The starting design was a helical minibinder of 66 residues, set against the FAD-binding domain of the sulfite reductase [NADPH] flavoprotein alpha-component from Vibrio parahaemolyticus.

Target sequence: QNPYTATLLTSQKITGRDSGKDVRHIEIDLDGSGLTYQPGDALGVWYENSSELASDILGKVGLSGVETVDVDGESLSIHSALVSKFEITTSNPQLVAKFAELSGSKKLQKLAEDKDKLREYSANTQIVDVFAEKKTKLTADELVGLLRRLTPRLYSIASSQAEVDEEVHLTVGLVEYDHNDEKRYGGASSFLAQRLEEGGDVKVFVEHNNNFKLP

Starting binder: QEELEEFLEEFGNAEDMDVEELEKAVEKVFEAIEKNEKYRKKPEVYNDFMELIWRVVRLLKRKREQ

Predicted structure:
């Protein structure tokens, strides 16, 4: 898919100022794109990870961030690769099991022996917190070998093009939760809610849902 | 579907709600979606919730400008 580089017009918190929930109304300008959509279609959003989170992960595995890796035929610093190319928030059973081997963590090795516990742990623990289980030096290649590639996040399109013309509107809840008294965030939702500024570029595409259409 | 109908009834009087009431209403609907995995797995229901929120948000924006 060849995404269109669109402009963020509006990012507005629609929950109250004192609310602990951050839900955003997002308006994105599609003028010039030729993109069309129907109610029930999704907007695919390419996003970048937090630079701060990338640095935290590198610290956990003994990397400075200047080490290079090759991704898609391009040489990047490992820090840039974490920001733009890899999934660094959501963990998975395969990552946890492989890190258990690389780290020698007996806690994680025991988890990996019980498929249901491994799945539950992976669903509730972000990658940075998996790596916090045992201080472990990895090479940059070992780190990227644990990671899945970043994929776009699909958001249900809330708007009707008949009503908003060349714009697309989303309602995005900031995914956040606590882990050991530290806040953790979803990658795409935090990008849209916290890191992308109004007027900024966002790469998008329309994914049509031919199985469901509003009348 | 039953929960969506309850929200639609509640929001039938959204024009009469003040800014704070509308903000809490949006939060309530979003929490219901987050807590109920079934809605996230049924695109038709999820999209109906998103359209409901969108209508309320446009009203909220208008009221905040007043």
């Amino acid at each position: 898919q060849n995404p269109y580089t669109a402009t963020l017009l509006t990012s507005q918190k629609i929950t109250g100022r004192d609310s602990g929930k951050d839900v955003r109304h997002i308006e994105i300008d599609l003028d010039g794109s030729g993109l069309t959509y129907q109610p029930g279609d999704a907007l695919g959003v390419w996003y970048e990870n937090s630079s701060e989170l990338a640095s935290d992960i590198l610290g956990k595995v003994g990397l400075s961030g200047v080490e290079t890796v090759d991704v898609d035929g391009e040489s990047l610093s490992i820090h840039s690769a974490l920001v733009s190319k890899f999934e660094i928030t959501t963990s998975n059973p395969q990552l946890v099991a492989k890190f258990a081997e690389l780290s020698g963590s007996k806690k994680l090795q025991k988890l990996a022996e019980d498929k249901d516990k491994l799945r539950e742990y992976s669903a509730n623990t972000q990658i940075v917190d998996v790596f916090a289980e045992k201080k472990t030096k990895l090479t940059a290649d070992e780190l990227v070998g644990l990671l899945r590639r970043l994929t776009p996040r699909l958001y249900s399109i809330a708007s009707s093009q008949a009503e908003v013309d060349e714009e697309v509107h989303l309602t995005v809840g900031l995914v956040e939760y606590d882990h050991n008294d530290e806040k953790r965030y979803g990658g795409a939702s935090s990008f849209l809610a916290q890191r992308l500024e109004e007027g900024g570029d966002v790469k998008v595409f329309v994914e049509h849902n031919n199985n469901f259409k509003l009348p | 579907q039953e929960e969506l109908e309850e929200f639609l009834e509640e929001f039938g009087n959204a024009e009469d709600m003040d800014v704070e009431e509308l903000e809490k209403a949006v939060e309530k609907v979003f929490e219901a979606i987050e807590k109920n995995e079934k809605y996230r797995k049924k695109p038709e229901v999820y999209n109906d919730f998103m359209e409901l929120i969108w209508r309320v948000v446009r009203l909220l924006k208008r009221k905040r400008e007043q």

The binder sat on the target through two helices. From helix 2, Glu23, Val26 and Glu27 lay along the target's loop from Ile14 to Lys21, while Phe30 rested on its strands. From helix 4, Trp54 lay against the target's Ala158, Ser159, Glu163 and Val164 and hydrogen-bonded to His169. The binder's Arg55 and Arg58 formed salt bridges with that same Glu163.

Every structure and every verdict here came from computation, and no affinity was measured. Each variant was compared with the best design up to that point, called the reference.

## Lysine at position 30

F30K was computed to be strongly unfavorable. The binder's Phe30 had covered the target's Val23, Thr171, Val172 and Gly173, and with lysine the binder could no longer be placed reliably. A flexible, charged chain was probably a poor cover for this largely nonpolar patch.

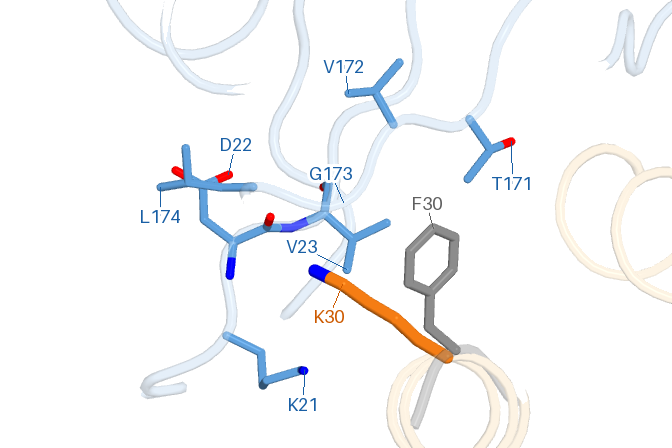
F30K near the target's Val23 and Thr171 to Gly173, with the variant laid onto the earlier pose, the old side chain gray, the new one orange and target residues blue. The close-ups each come from a single predicted structure, whose polar contacts are dashed; only those that persist from model to model count as bonds in the text.

## Alanine at position 23

E23A was predicted to impair binding. Glu23, in the binder's helix 2, had leaned against the target's Thr15 and Gly16, and the variant had no dependable docking position. Alanine may simply have been too short to reach the loop.

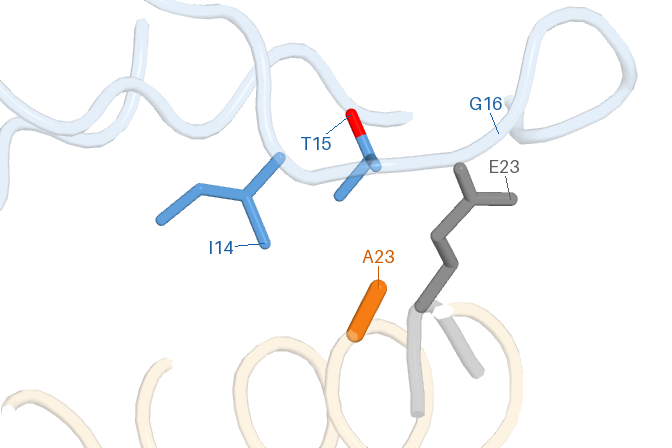
E23A beside the target's Ile14, Thr15 and Gly16.

## Asparagine at position 30

The calculation heavily disfavored F30N. Again the binder lost the ring that had covered the target's Val23 and Thr171 to Gly173, and again its placement became uncertain. Asparagine is neutral, so lysine's charge was unlikely to be the whole problem. Both results suggested a need for a broad, flat side chain.

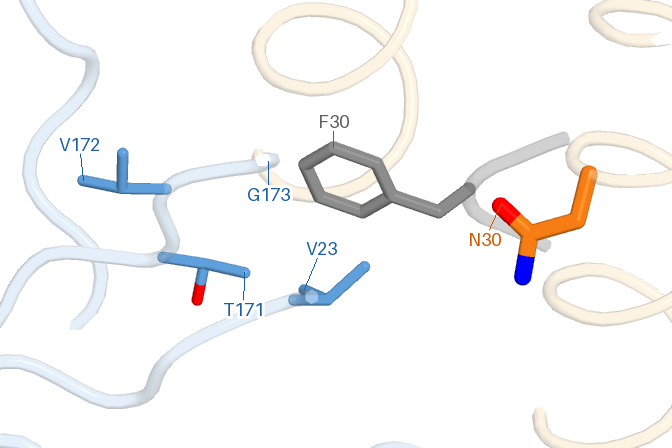
F30N with the target's Val23, Thr171, Val172 and Gly173.

## Glycine at position 44

E44G was predicted to be harmless, though no help. Glu44, in the binder's helix 4, only grazed the target's Phe212, and glycine did the same. The side chain apparently contributed little, and the starting design remained the reference.

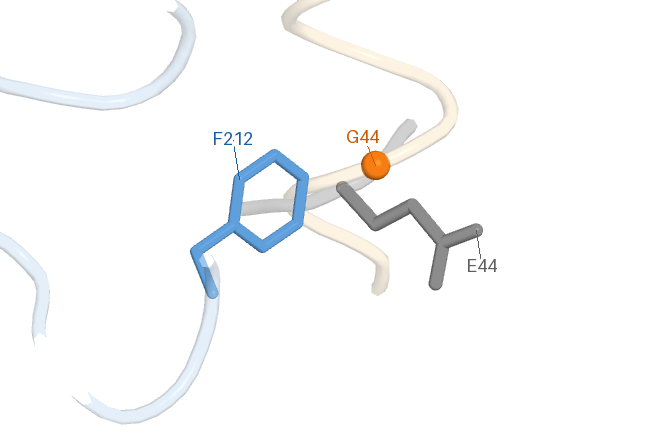
E44G near the target's Phe212.

## Histidine at position 58

For R58H, the predicted effect was negative. The binder's Arg58 had paired with the target's Glu163, whereas the histidine variant gave no trustworthy arrangement. Histidine is shorter and mostly uncharged at neutral pH, so it probably could not sustain the salt bridge.

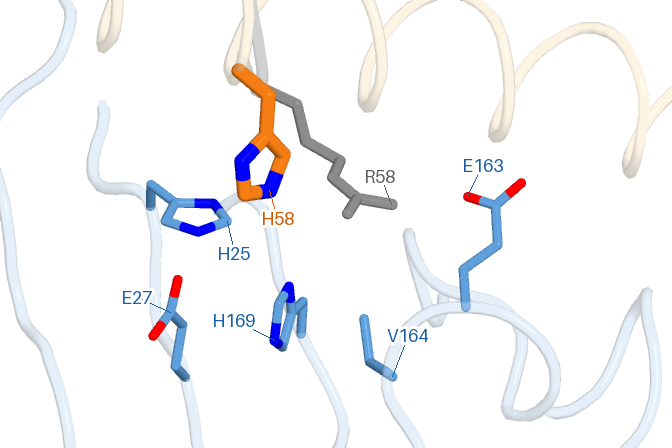
R58H among the target's His25, Glu27, Glu163, Val164 and His169.

## Asparagine at position 1

Q1N was predicted to improve binding, and the variant became the reference. Neither glutamine nor asparagine at the binder's N-terminus made lasting contact with the target, so the contacts did not explain the gain.

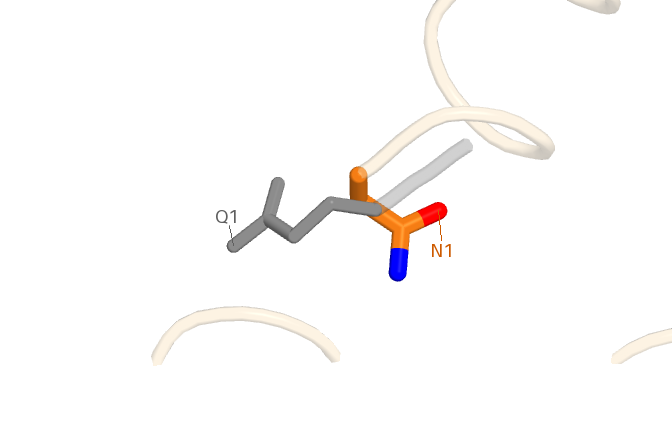
Q1N, with no target residue close enough to be drawn.

## Methionine at position 46

Y46M was computed to be favorable and was carried forward. Tyr46, in the binder's helix 4, had pressed against the target's Ser156, which methionine only brushed. Meanwhile, the binder's Asn47 gained contact with the target's Pro39, and its Met50 with Ala158. Replacing the rigid ring with a flexible chain may have let these neighbors settle closer.

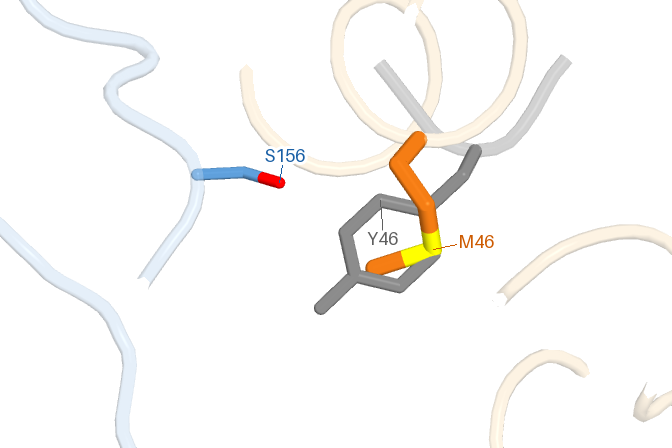
Y46M next to the target's Ser156.

## Serine at position 44

E44S came out neutral in the calculation and was not kept. In the current reference, the binder's Glu44 rested against the target's Phe212. Serine gave up that contact, and the binder's Asn47 lost touch with the target's Pro39. As with glycine, the glutamate side chain seemed dispensable.

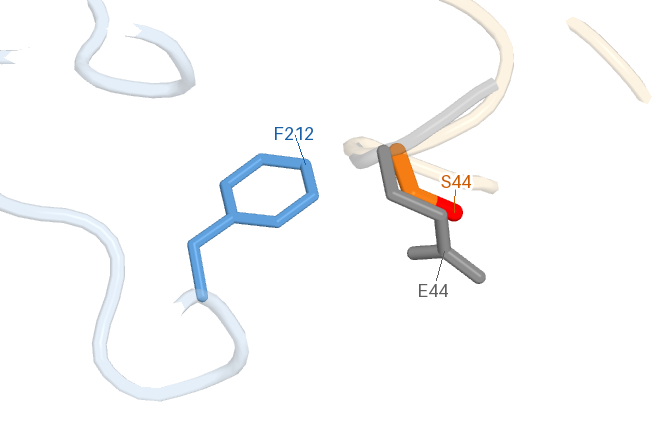
E44S near the target's Phe212.

## Aspartate at position 23

E23D was predicted to be very harmful. In place of the binder's Glu23 lying against the target's Thr15 and Gly16, there was no reliable model of the complex. Aspartate kept the charge but was one carbon shorter. Together with alanine, this suggested that reach mattered, although aspartate's weaker tendency to form helices could have added to the cost.

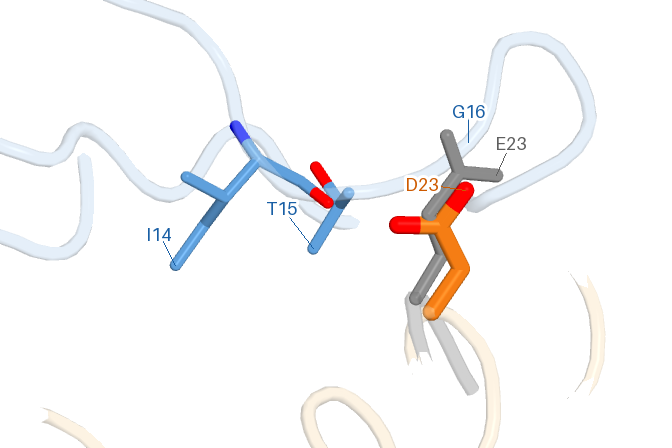
E23D beside the target's Ile14, Thr15 and Gly16.

## Isoleucine at position 50

M50I was disfavored by the calculation. In the binder's helix 4, isoleucine kept methionine's contact with the target's Ala158 and added Ser156, while the binder's Phe30 picked up Val172. However, the binder's Asn47 came away from the target's Pro39 and Gly40. The stiffer, branched side chain may have changed how the helix sat, at a cost the new contacts did not repay.

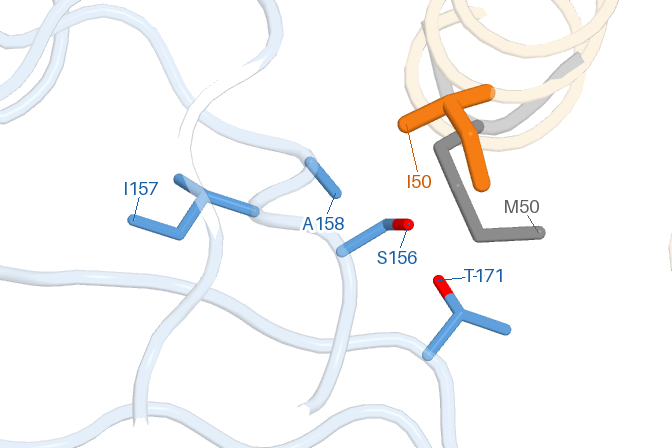
M50I with the target's Ser156, Ile157, Ala158 and Thr171.

## Lysine at position 58

R58K left predicted binding essentially unchanged, so arginine stayed. The binder's new lysine preserved the salt bridge with the target's Glu163. Set beside histidine, this implied that a long, positively charged side chain was enough here.

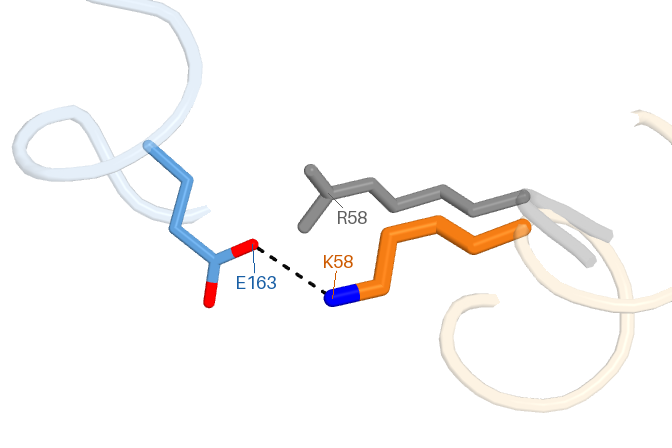
R58K with the target's Glu163.

## Positions 47 and 64

N47I+R64N was computed to be highly unfavorable. The binder's Asn47 had touched the target's Pro39 and Gly40 and hydrogen-bonded to the Gly40 backbone, but isoleucine kept only Pro39. Farther along helix 4, Arg64 had bonded to the backbone of the target's Lys13, while asparagine made no steady contact.

The binder also shifted. Despite some new contacts along helix 4, its Glu34 lost a salt bridge to the target's Lys21, its Ile53 left Thr171, and its Trp54 left Ala158. The backbone hydrogen bonds may have held the helix in register, but the two substitutions' effects could not be separated.

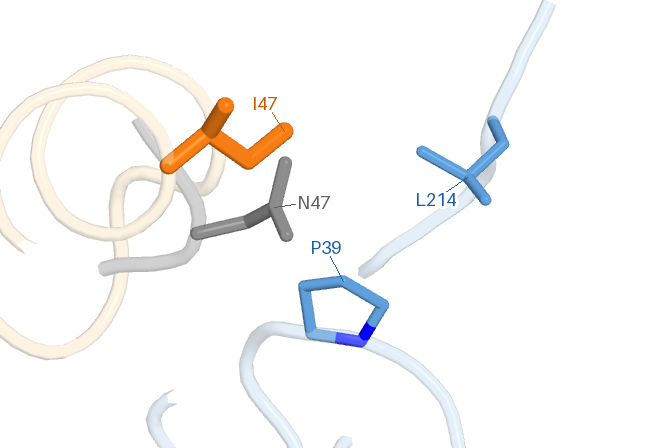
N47I near the target's Pro39 and Leu214, with the old binder laid onto the new pose.

## Phenylalanine at position 60

The predicted effect of L60F was sharply negative. Like leucine, the binder's new ring lay against the target's Ile14, and the binder's Val26 even gained contact with Val23. Yet its Arg64 lost the hydrogen bond to the target's Lys13 backbone, and its Asn47 left Pro39. The bulkier side chain may have propped the end of helix 4 away from the surface.

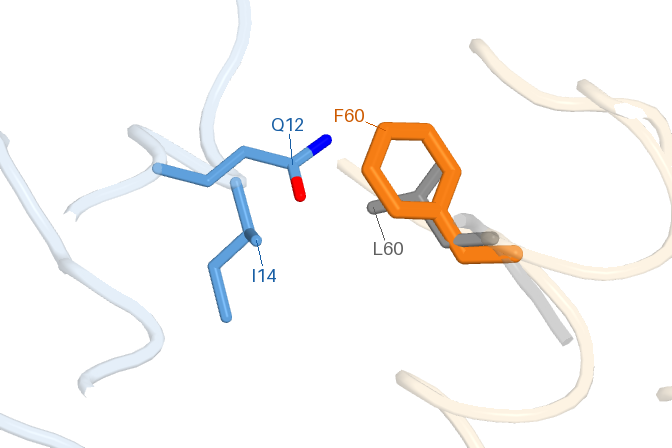
L60F beside the target's Gln12 and Ile14.

## Positions 23 and 26

E23P+V26F was predicted to impair binding severely. The binder's Glu23 and Val26 had together covered the target's Ile14, Thr15 and Gly16, and the variant had no credible placement. Proline lacks glutamate's reach and can disturb a helix, while phenylalanine may have crowded Ile14. Either could have been responsible.

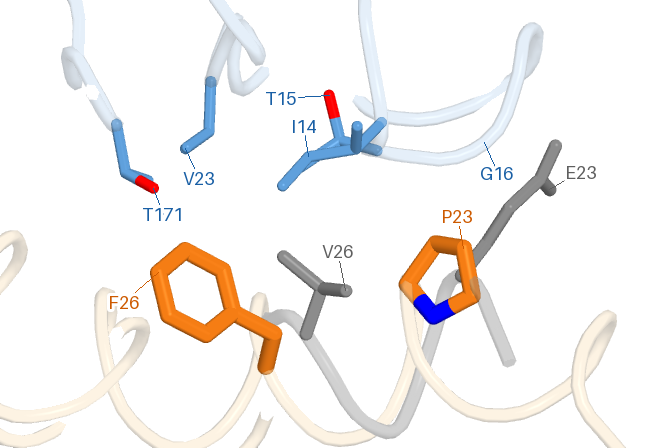
E23P+V26F with the target's Ile14, Thr15, Gly16, Val23 and Thr171.

## Positions 27 and 61

E27Y+K61Y was strongly disfavored by the calculation. The binder's Glu27 had touched the target's Thr15 and Lys21 and hydrogen-bonded to Ser19. The binder's Lys61 had lain against the target's His25 and formed a salt bridge with the target's own Glu27. With both tyrosines, docking became uncertain. Bulky neutral rings probably suited these charged surroundings poorly, though neither was tested alone.

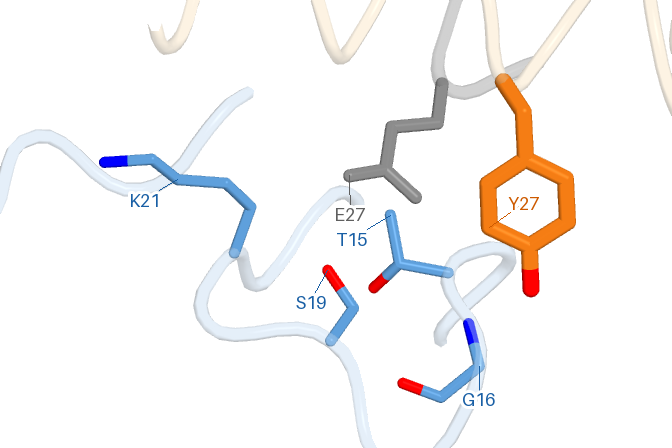
E27Y with the target's Thr15, Gly16, Ser19 and Lys21.

## Threonine at position 57

V57T was predicted to be helpful, and this variant became the reference. In the binder's helix 4, threonine touched the target's Ile14 and His25, just as valine had. It has nearly the same shape, and its hydroxyl might have suited the polar histidine, but no new hydrogen bond appeared and the contacts left the gain unexplained.

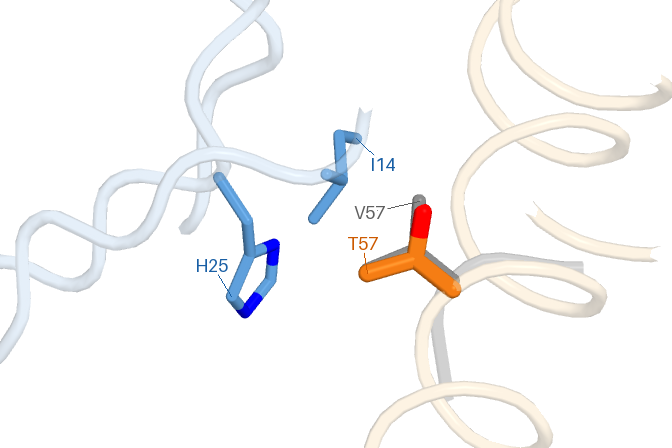
V57T against the target's Ile14 and His25.

## Positions 30 and 61

F30Y+K61R was predicted to improve binding, and both substitutions were kept. The binder's Tyr30 still covered the target's Val23, Thr171 and Gly173, and added a hydrogen bond to the Gly173 backbone. The binder's Arg61 retained lysine's contacts with the target's His25 and Glu27, and also reached and hydrogen-bonded to Gln12. The binder's Trp54 lost a contact with the target's Ser160. Each substitution preserved the old chemistry while adding a polar link, which plausibly explained the gain, but neither could be credited alone.

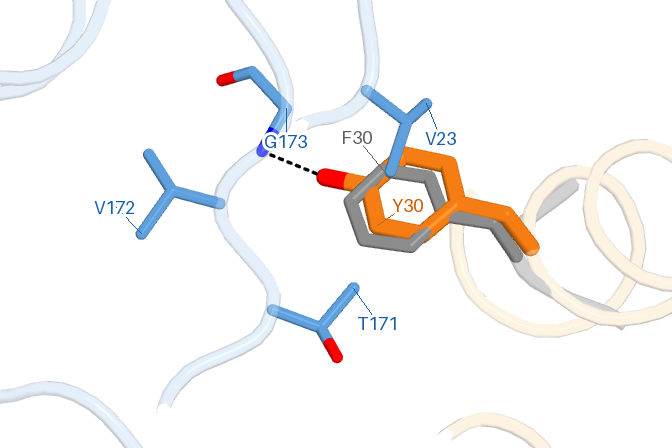
F30Y with the target's Val23, Thr171, Val172 and Gly173.

## The resulting design

That variant was the best overall, carrying Q1N+F30Y+Y46M+V57T+K61R. It was computed to be far more favorable than the start, and its interface was predicted with confidence.

Final binder: NEELEEFLEEFGNAEDMDVEELEKAVEKVYEAIEKNEKYRKKPEVMNDFMELIWRVTRLLRRKREQ

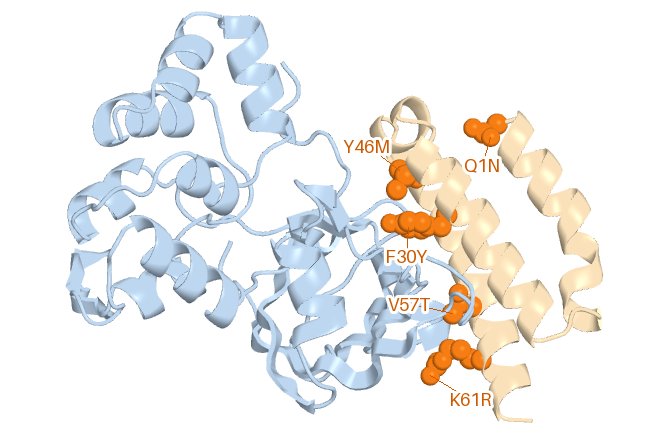
The whole final complex, with the target pale blue, the binder pale orange and the side chains that differ from the start as orange spheres.

## What the target asked of a binder

On helix 2, the predictions favored an aromatic ring at position 30 over the target's Val23, Thr171 and Gly173, and a full-length glutamate at 23 against Thr15 and Gly16. On helix 4, they favored a long positive side chain at 58 for the target's Glu163, methionine at 46 and 50, and modest bulk beside the target's Ile14, with threonine at 57 and leucine at 60. Tyrosine at 30 and arginine at 61 were favored as a pair.

The binder's Val26, Glu27, Asn47 and Arg64 seemed worth keeping, though they were changed only in double substitutions. Its Trp54 made broad contact but was never varied, while position 44 tolerated small replacements.

The predictions argued against lysine or asparagine at 30, shorter residues at 23, histidine at 58, isoleucine at 50 and phenylalanine at 60. Overall, they favored side chains that fitted the surface closely while preserving the binder's hydrogen bonds to the target's backbone.